The target is a GyrI-like small molecule binding domain-containing protein.

Target sequence: MDEMNMHEGLDYKIKEGIPKISDMPMQQVVSIDVIGDPNTETSKLMKPLYTAAYGVRKIYKANGHVFKVDKLRGRWPQINMVKNKSDWIGTYALPLPNDVTNLPTSGQDIDNVKLEQWQYGKVAYILHVGSYANEGKTIEILLDYISSNGMKIIENSHEEIYLSDPTKTDRDKLKTIILYRICPK

Starting minibinder sequence: MEYDARLRVRRIKGKLKAEFYLRDPDSDDIKEIDAFDFDDLDDEDIDDLIDHFRSLFDSTNDNLEFEEIE

All structures and changes in binding described here are computational predictions, not measurements.

## Trial 1

Asp39Leu/Phe57Leu scores far below the starting design, which remains the parent sequence. The binder gives up Asp39, which forms a salt bridge with target Lys58, and the ring of Phe57, which rests on target Thr42. The variant cannot be placed reliably on the target, so its contacts are unknown.

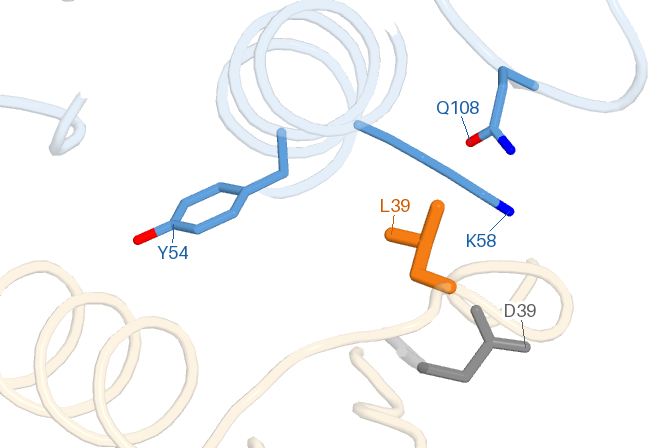
Asp39Leu near target Tyr54 and Lys58, with the old side chain gray, the new one orange and target residues blue. Only one of the repeated predictions is pictured each time, with dashes for its possible hydrogen bonds; the text follows the consensus of the predictions, so the two can differ.

## Trial 2

Phe20Asn/Asp48Glu/His52Tyr is a much poorer predicted binder. In the parent sequence, Phe20 meets target Ser43, Asp48 pairs with target Lys68, and His52 hydrogen-bonds to the target backbone at Val69 and Asp70. A bulkier tyrosine may not reproduce those bonds, but no dependable complex emerges to check this.

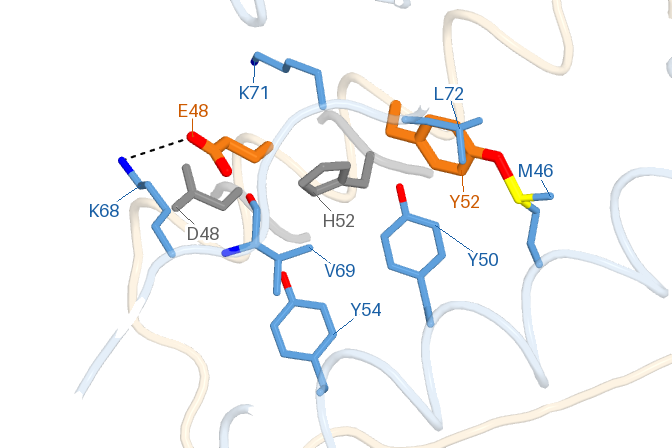
His52Tyr and Asp48Glu with target Tyr50, Lys68, Val69 and Lys71.

## Trial 3

With Phe20Leu/Phe38Ile, the modelled interaction gets much weaker. Two binder rings are removed, one from target Ser43 and the other from target Tyr50, Thr51 and Tyr54. Smaller, branched side chains may cover this helical surface less well, although the variant's placement is uncertain.

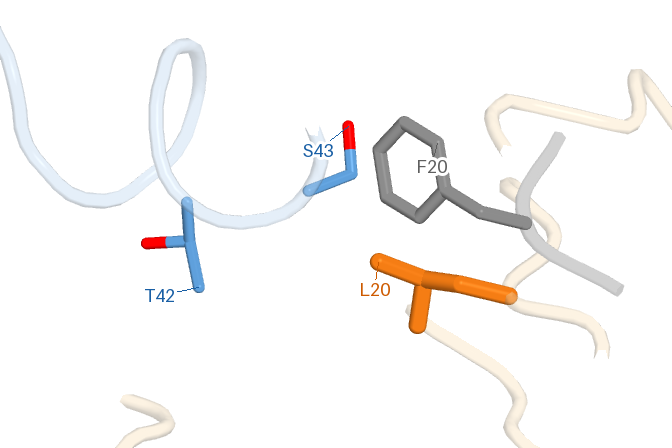
Phe20Leu beside target Thr42 and Ser43.

## Trial 4

Phe36Leu/Asp40Asn/Leu64Arg is inferior by the score. Binder Phe36 and Asp40 originally lie against target Lys47 and Lys58, while Leu64 grazes target Arg171. The new contacts are unresolved, but making the binder more positive near these basic residues is plausibly unfavorable.

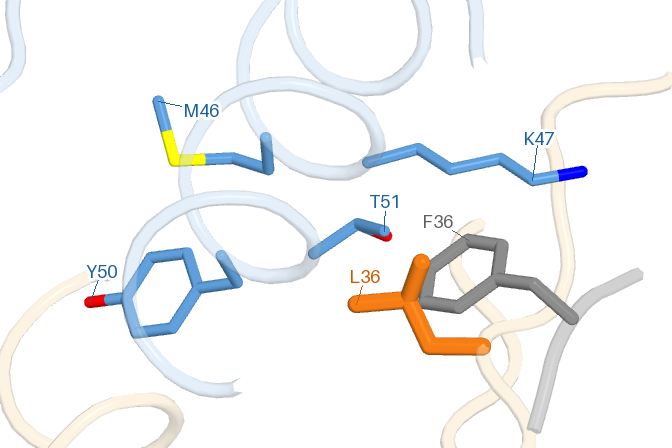
Phe36Leu with target Met46, Lys47, Tyr50 and Thr51.

## Trial 5

Ala35Leu/Asp51Tyr scores below the parent sequence. The original residues only skim target Lys47 and Ser164, respectively, and the variant has no trustworthy bound structure, so the contacts do not explain the decline.

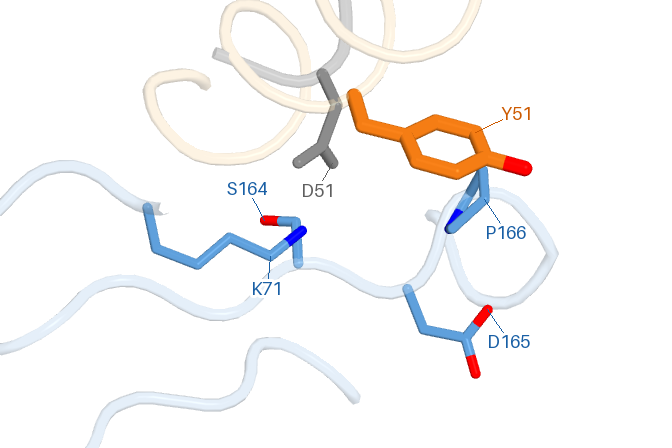
Asp51Tyr near target Lys71, Ser164 and Asp165.

## Trial 6

Asp45Trp/Thr60Phe is far inferior by the score. Binder Asp45 forms salt bridges with target Arg57 and Lys61, and binder Thr60 hydrogen-bonds to target Thr42. The aromatic replacements lack the charge and hydroxyl involved, a likely cost, though where they settle is unclear.

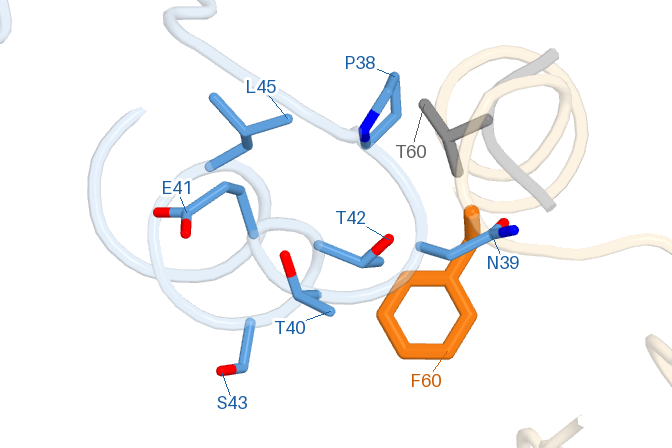
Thr60Phe, laid onto the parent's pose, near target Pro38, Asn39 and Thr42.

## Trial 7

Leu7Tyr/Phe36His/Asp51Asn gives a poorer predicted binder. In the parent sequence, Leu7 touches target Met46, Phe36 lies along target Lys47, and Asp51 is peripheral. More polar side chains at the first two sites may pack less favorably, but the new complex is too uncertain to say.

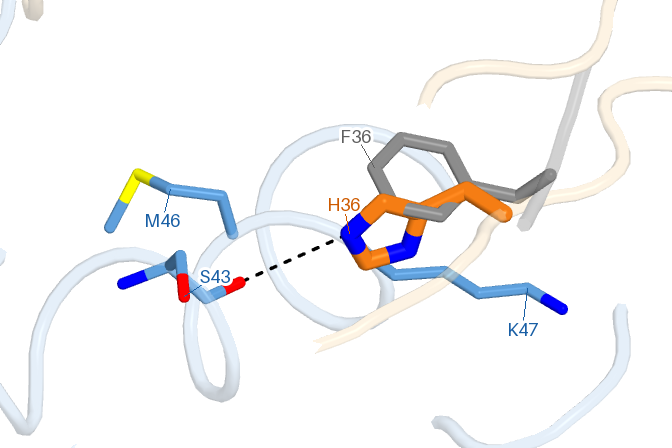
Phe36His with target Ser43, Met46 and Lys47.

## Trial 8

The modelled interaction weakens with Asp34Asn/Asp40Gln/Asn61Leu. The binder loses negative charges near target Lys47 and Lys58, and leucine cannot supply the hydrogen bond from Asn61 to target Thr42. Without a reliable orientation for the variant, these remain only possible causes, and the starting design is still the parent sequence.

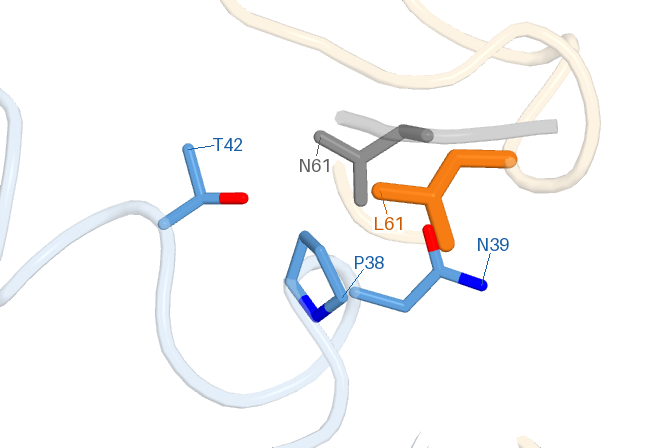
Asn61Leu, superimposed on the parent's pose, beside target Pro38, Asn39 and Thr42.

## Trial 9

Glu2Asn/Asn61Phe scores above the parent sequence and replaces it. Binder Phe61 keeps contact with target Asn39 and trades the hydrogen bond to target Thr42 for one from its backbone to target Arg171. Elsewhere, binder Asp34 and the Asp37 backbone gain hydrogen bonds to target Ser43 and Lys47. Position 2 makes no lasting contact in either form, so Phe61 is the likelier contributor, although it is not tested alone.

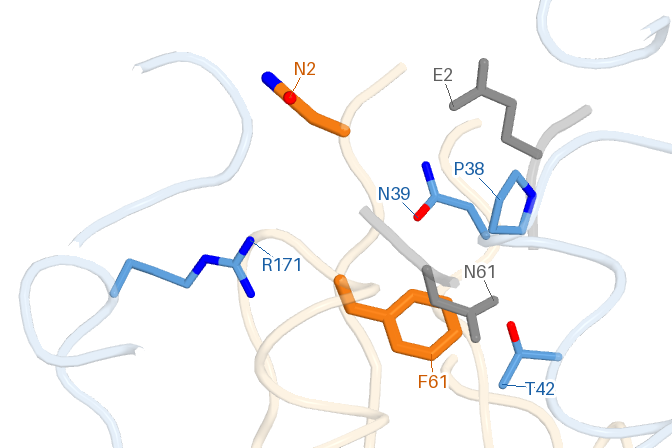
Asn61Phe and Glu2Asn, shown with target Asn39, Thr42 and Arg171.

## Trial 10

His52Asn/Ser55Thr is inferior to the new parent sequence by the score. Binder Asn52 still meets target Tyr50 but loses histidine's contact with target Val69 and its hydrogen bond to the Asp70 backbone. Binder Thr55 touches target Ser164, without serine's bonds to the target backbone at Tyr162 and Leu163. The shorter reach of asparagine may matter, but the two effects cannot be separated.

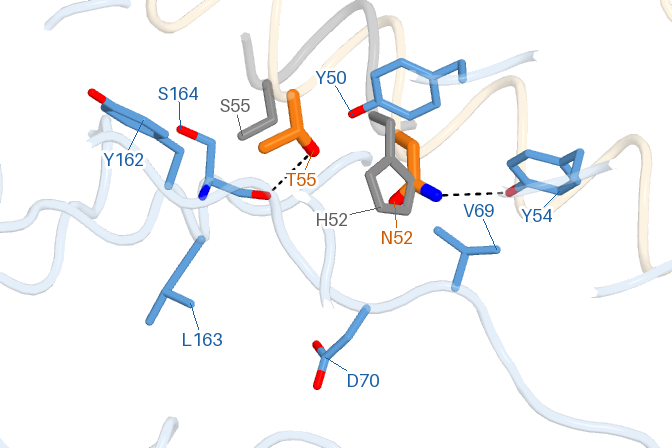
His52Asn and Ser55Thr with target Tyr50, Asp70, Tyr162 and Ser164.

## Trial 11

With Asp34Val/Ser55Thr/Thr60Leu, the modelled interaction gets much stronger, and all three substitutions are carried forward. Binder Val34 gives up a hydrogen bond to target Ser43 but lies against both Ser43 and Lys44. Thr55 exchanges bonds to the target backbone for packing against target Tyr162, and Leu60 reaches target Thr42 as well as Pro38. Binder Glu32 and His52 also gain hydrogen bonds to target Ser43 and Tyr50.

Added nonpolar contact seems to outweigh the lost polar bonds. Because Ser55Thr also appears in the previous variant, its own contribution remains unknown.

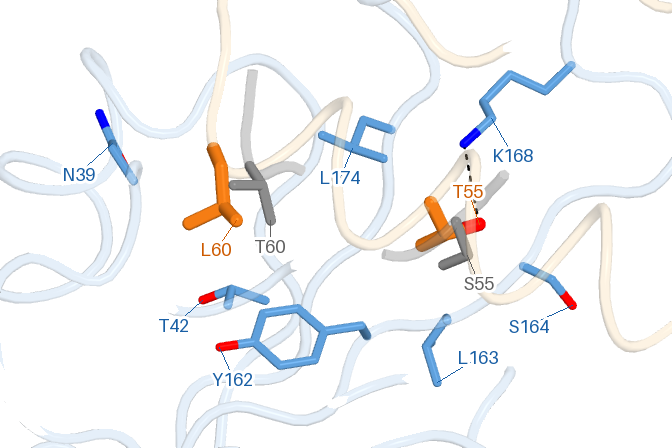
Ser55Thr and Thr60Leu with target Asn39, Thr42 and Tyr162.

## Trial 12

Asp48Glu/Phe61Arg scores far below this parent sequence. Binder Glu48 touches target Lys68 but no longer forms the salt bridge, suggesting that length matters as well as charge. Arg61 hydrogen-bonds to the backbone of target Asn39 in place of the ring's packing, and its positive charge may be unwelcome near target Arg171.

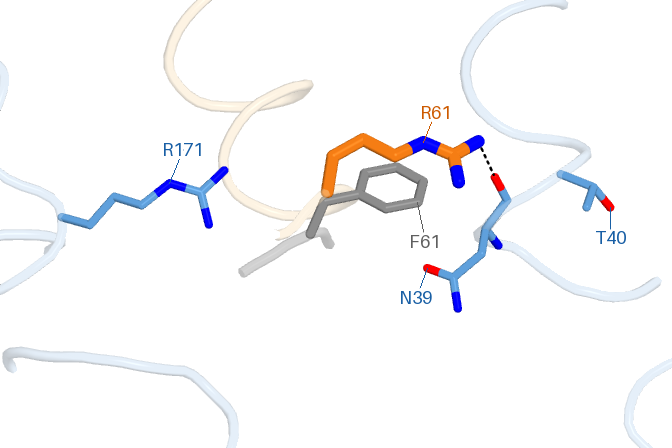
Phe61Arg beside target Asn39, Thr40 and Arg171.

## Trial 13

Val34Ala/Leu56Asp yields a far poorer predicted binder. Binder Leu56 occupies a largely hydrophobic pocket formed by target Thr42, Met46, Leu72 and Tyr92. Aspartate keeps only Leu72 of these, and its new hydrogen bond to target Tyr50 probably cannot repay the cost of burying a charge. Ala34 meanwhile loses target Lys44 and scarcely reaches Ser43.

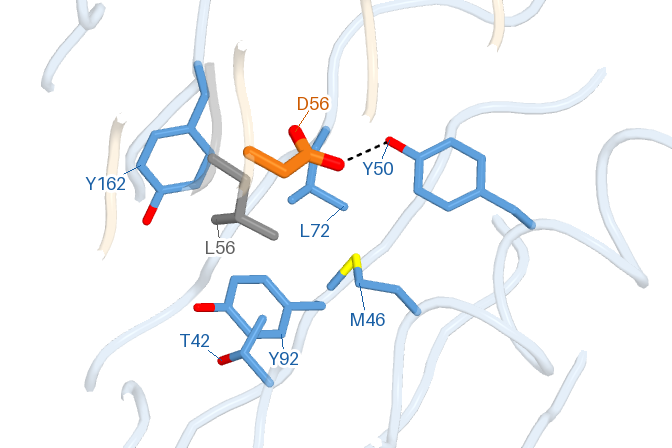
Leu56Asp among target Met46, Tyr50, Leu72 and Tyr92.

## Trial 14

Val34Tyr/Leu56Trp is inferior by the score. Binder Trp56 retains leucine's partners, adds target Leu45, Leu49 and Tyr50, and hydrogen-bonds to target Tyr92, while binder Tyr34 loses target Lys44. Wider contact is thus no guarantee of improvement: the indole may crowd the pocket, or the cost may lie at position 34.

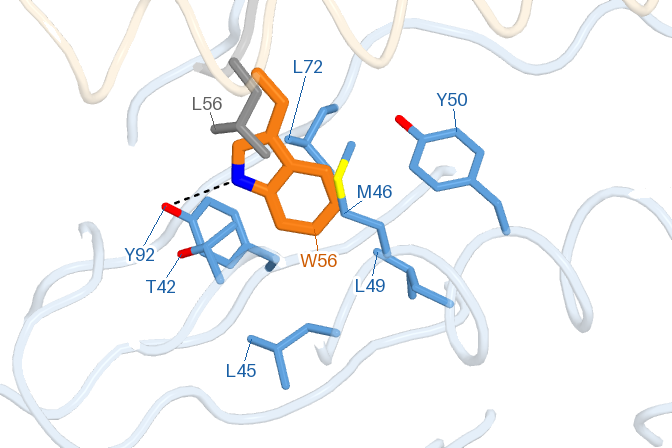
Leu56Trp among target Leu45, Met46, Leu49 and Tyr92.

## Trial 15

Phe36Trp/Asp58Ser is superior by the score and becomes the parent sequence. Binder Trp36 spans target Ser43 in addition to Met46 and Lys47, whereas Ser58 keeps target Leu174 but loses its bonds to target Arg171. Binder Asp37 regains a salt bridge with target Lys47, and Phe57 meets target Thr42. The broader ring plausibly covers the target helix better, though the gain belongs to the pair.

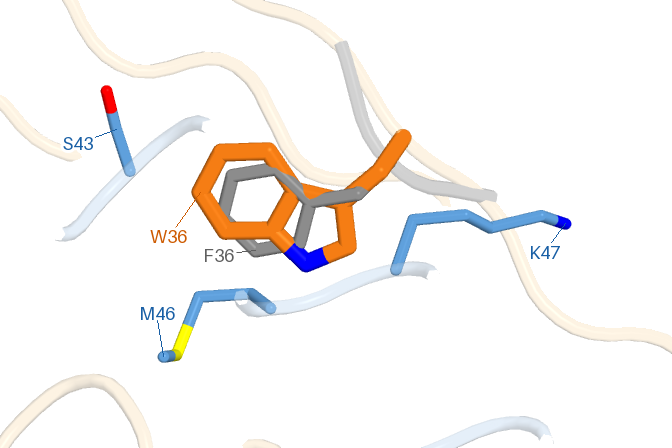
Phe36Trp with target Ser43, Met46 and Lys47.

## Trial 16

Gly14Lys/Ser59Asn scores about level with the parent sequence and is not retained. Binder position 14 has no persistent target partner before or after. Asn59 stays against target Tyr162 and adds a hydrogen bond to target Thr176, which perhaps merely replaces one to water.

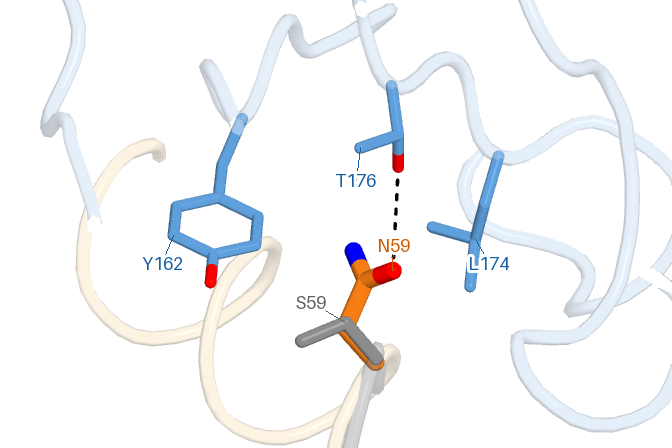
Ser59Asn near target Tyr162, Leu174 and Thr176.

## Trial 17

Asp48Ser/Leu56Ala makes the modelled interaction much weaker. Binder Ser48 hydrogen-bonds to target Tyr54 instead of pairing with Lys68, and Ala56 only brushes target Met46 and Leu72. An underfilled pocket and a missing salt bridge are both plausible causes.

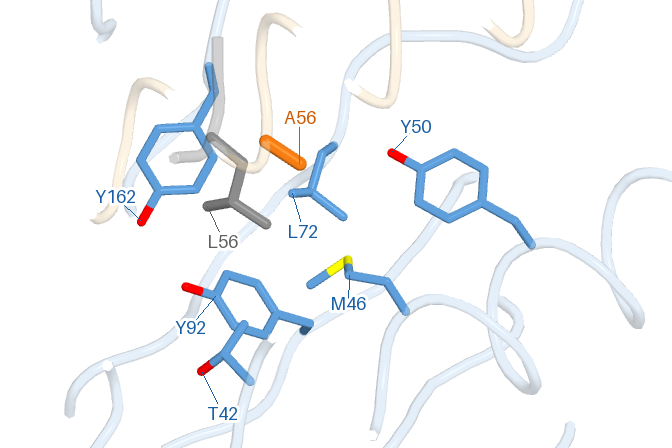
Leu56Ala among target Thr42, Met46, Leu72 and Tyr92.

## Trial 18

His52Asn/Phe53Leu is a much poorer predicted binder. Binder Asn52 remains beside target Tyr50 but loses the hydrogen bond to it and the contact with target Lys71. Leu53 hardly reaches Tyr50 and leaves target Met46 altogether. Shrinking both rings probably loosens the fit around this tyrosine.

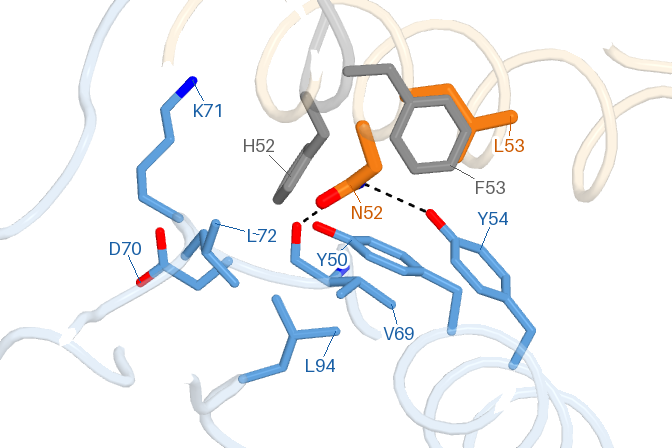
His52Asn and Phe53Leu with target Tyr50, Lys71 and Leu72.

## The final design and the target's preferences

The best design comes from trial 15 and scores far above the start, carrying Glu2Asn/Asp34Val/Phe36Trp/Ser55Thr/Asp58Ser/Thr60Leu/Asn61Phe.

Final sequence: MNYDARLRVRRIKGKLKAEFYLRDPDSDDIKEIVAWDFDDLDDEDIDDLIDHFRTLFSSLFDNLEFEEIE

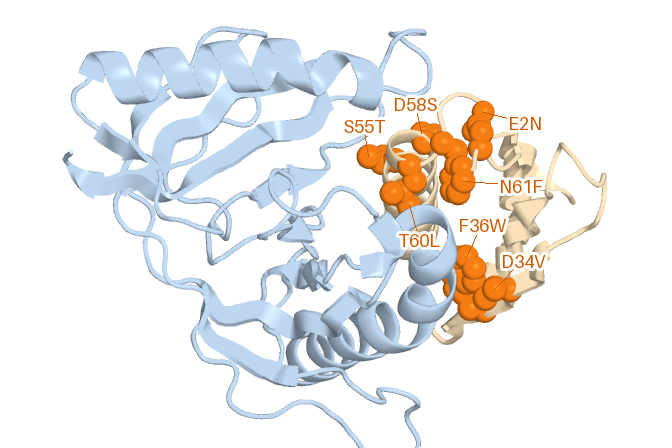
The final complex, with the target pale blue, the binder pale orange and the side chains that differ from the start as orange spheres.

The predictions favor a binder helix with a medium-sized hydrophobic residue, Leu56, among target Met46, Leu72 and Tyr92, and with Leu49, His52 and Phe53 around target Tyr50. On the binder's third strand, they favor Val34 and the broad rings of Trp36 and Phe38 along the target helix from Ser43 to Thr51. Nonpolar Leu60 and Phe61 suit the patch at target Pro38 and Asn39. Around this core, binder aspartates 37, 40, 42, 45 and 48 complement target Lys47, Arg57, Lys58, Lys61 and Lys68.

Although the substitutions are only tested in groups, the predictions argue against a charged, tiny or very bulky residue at binder position 56, smaller side chains at 36, 38, 52 and 53, arginine at 61, and replacing the aspartates that form the salt bridges around the core.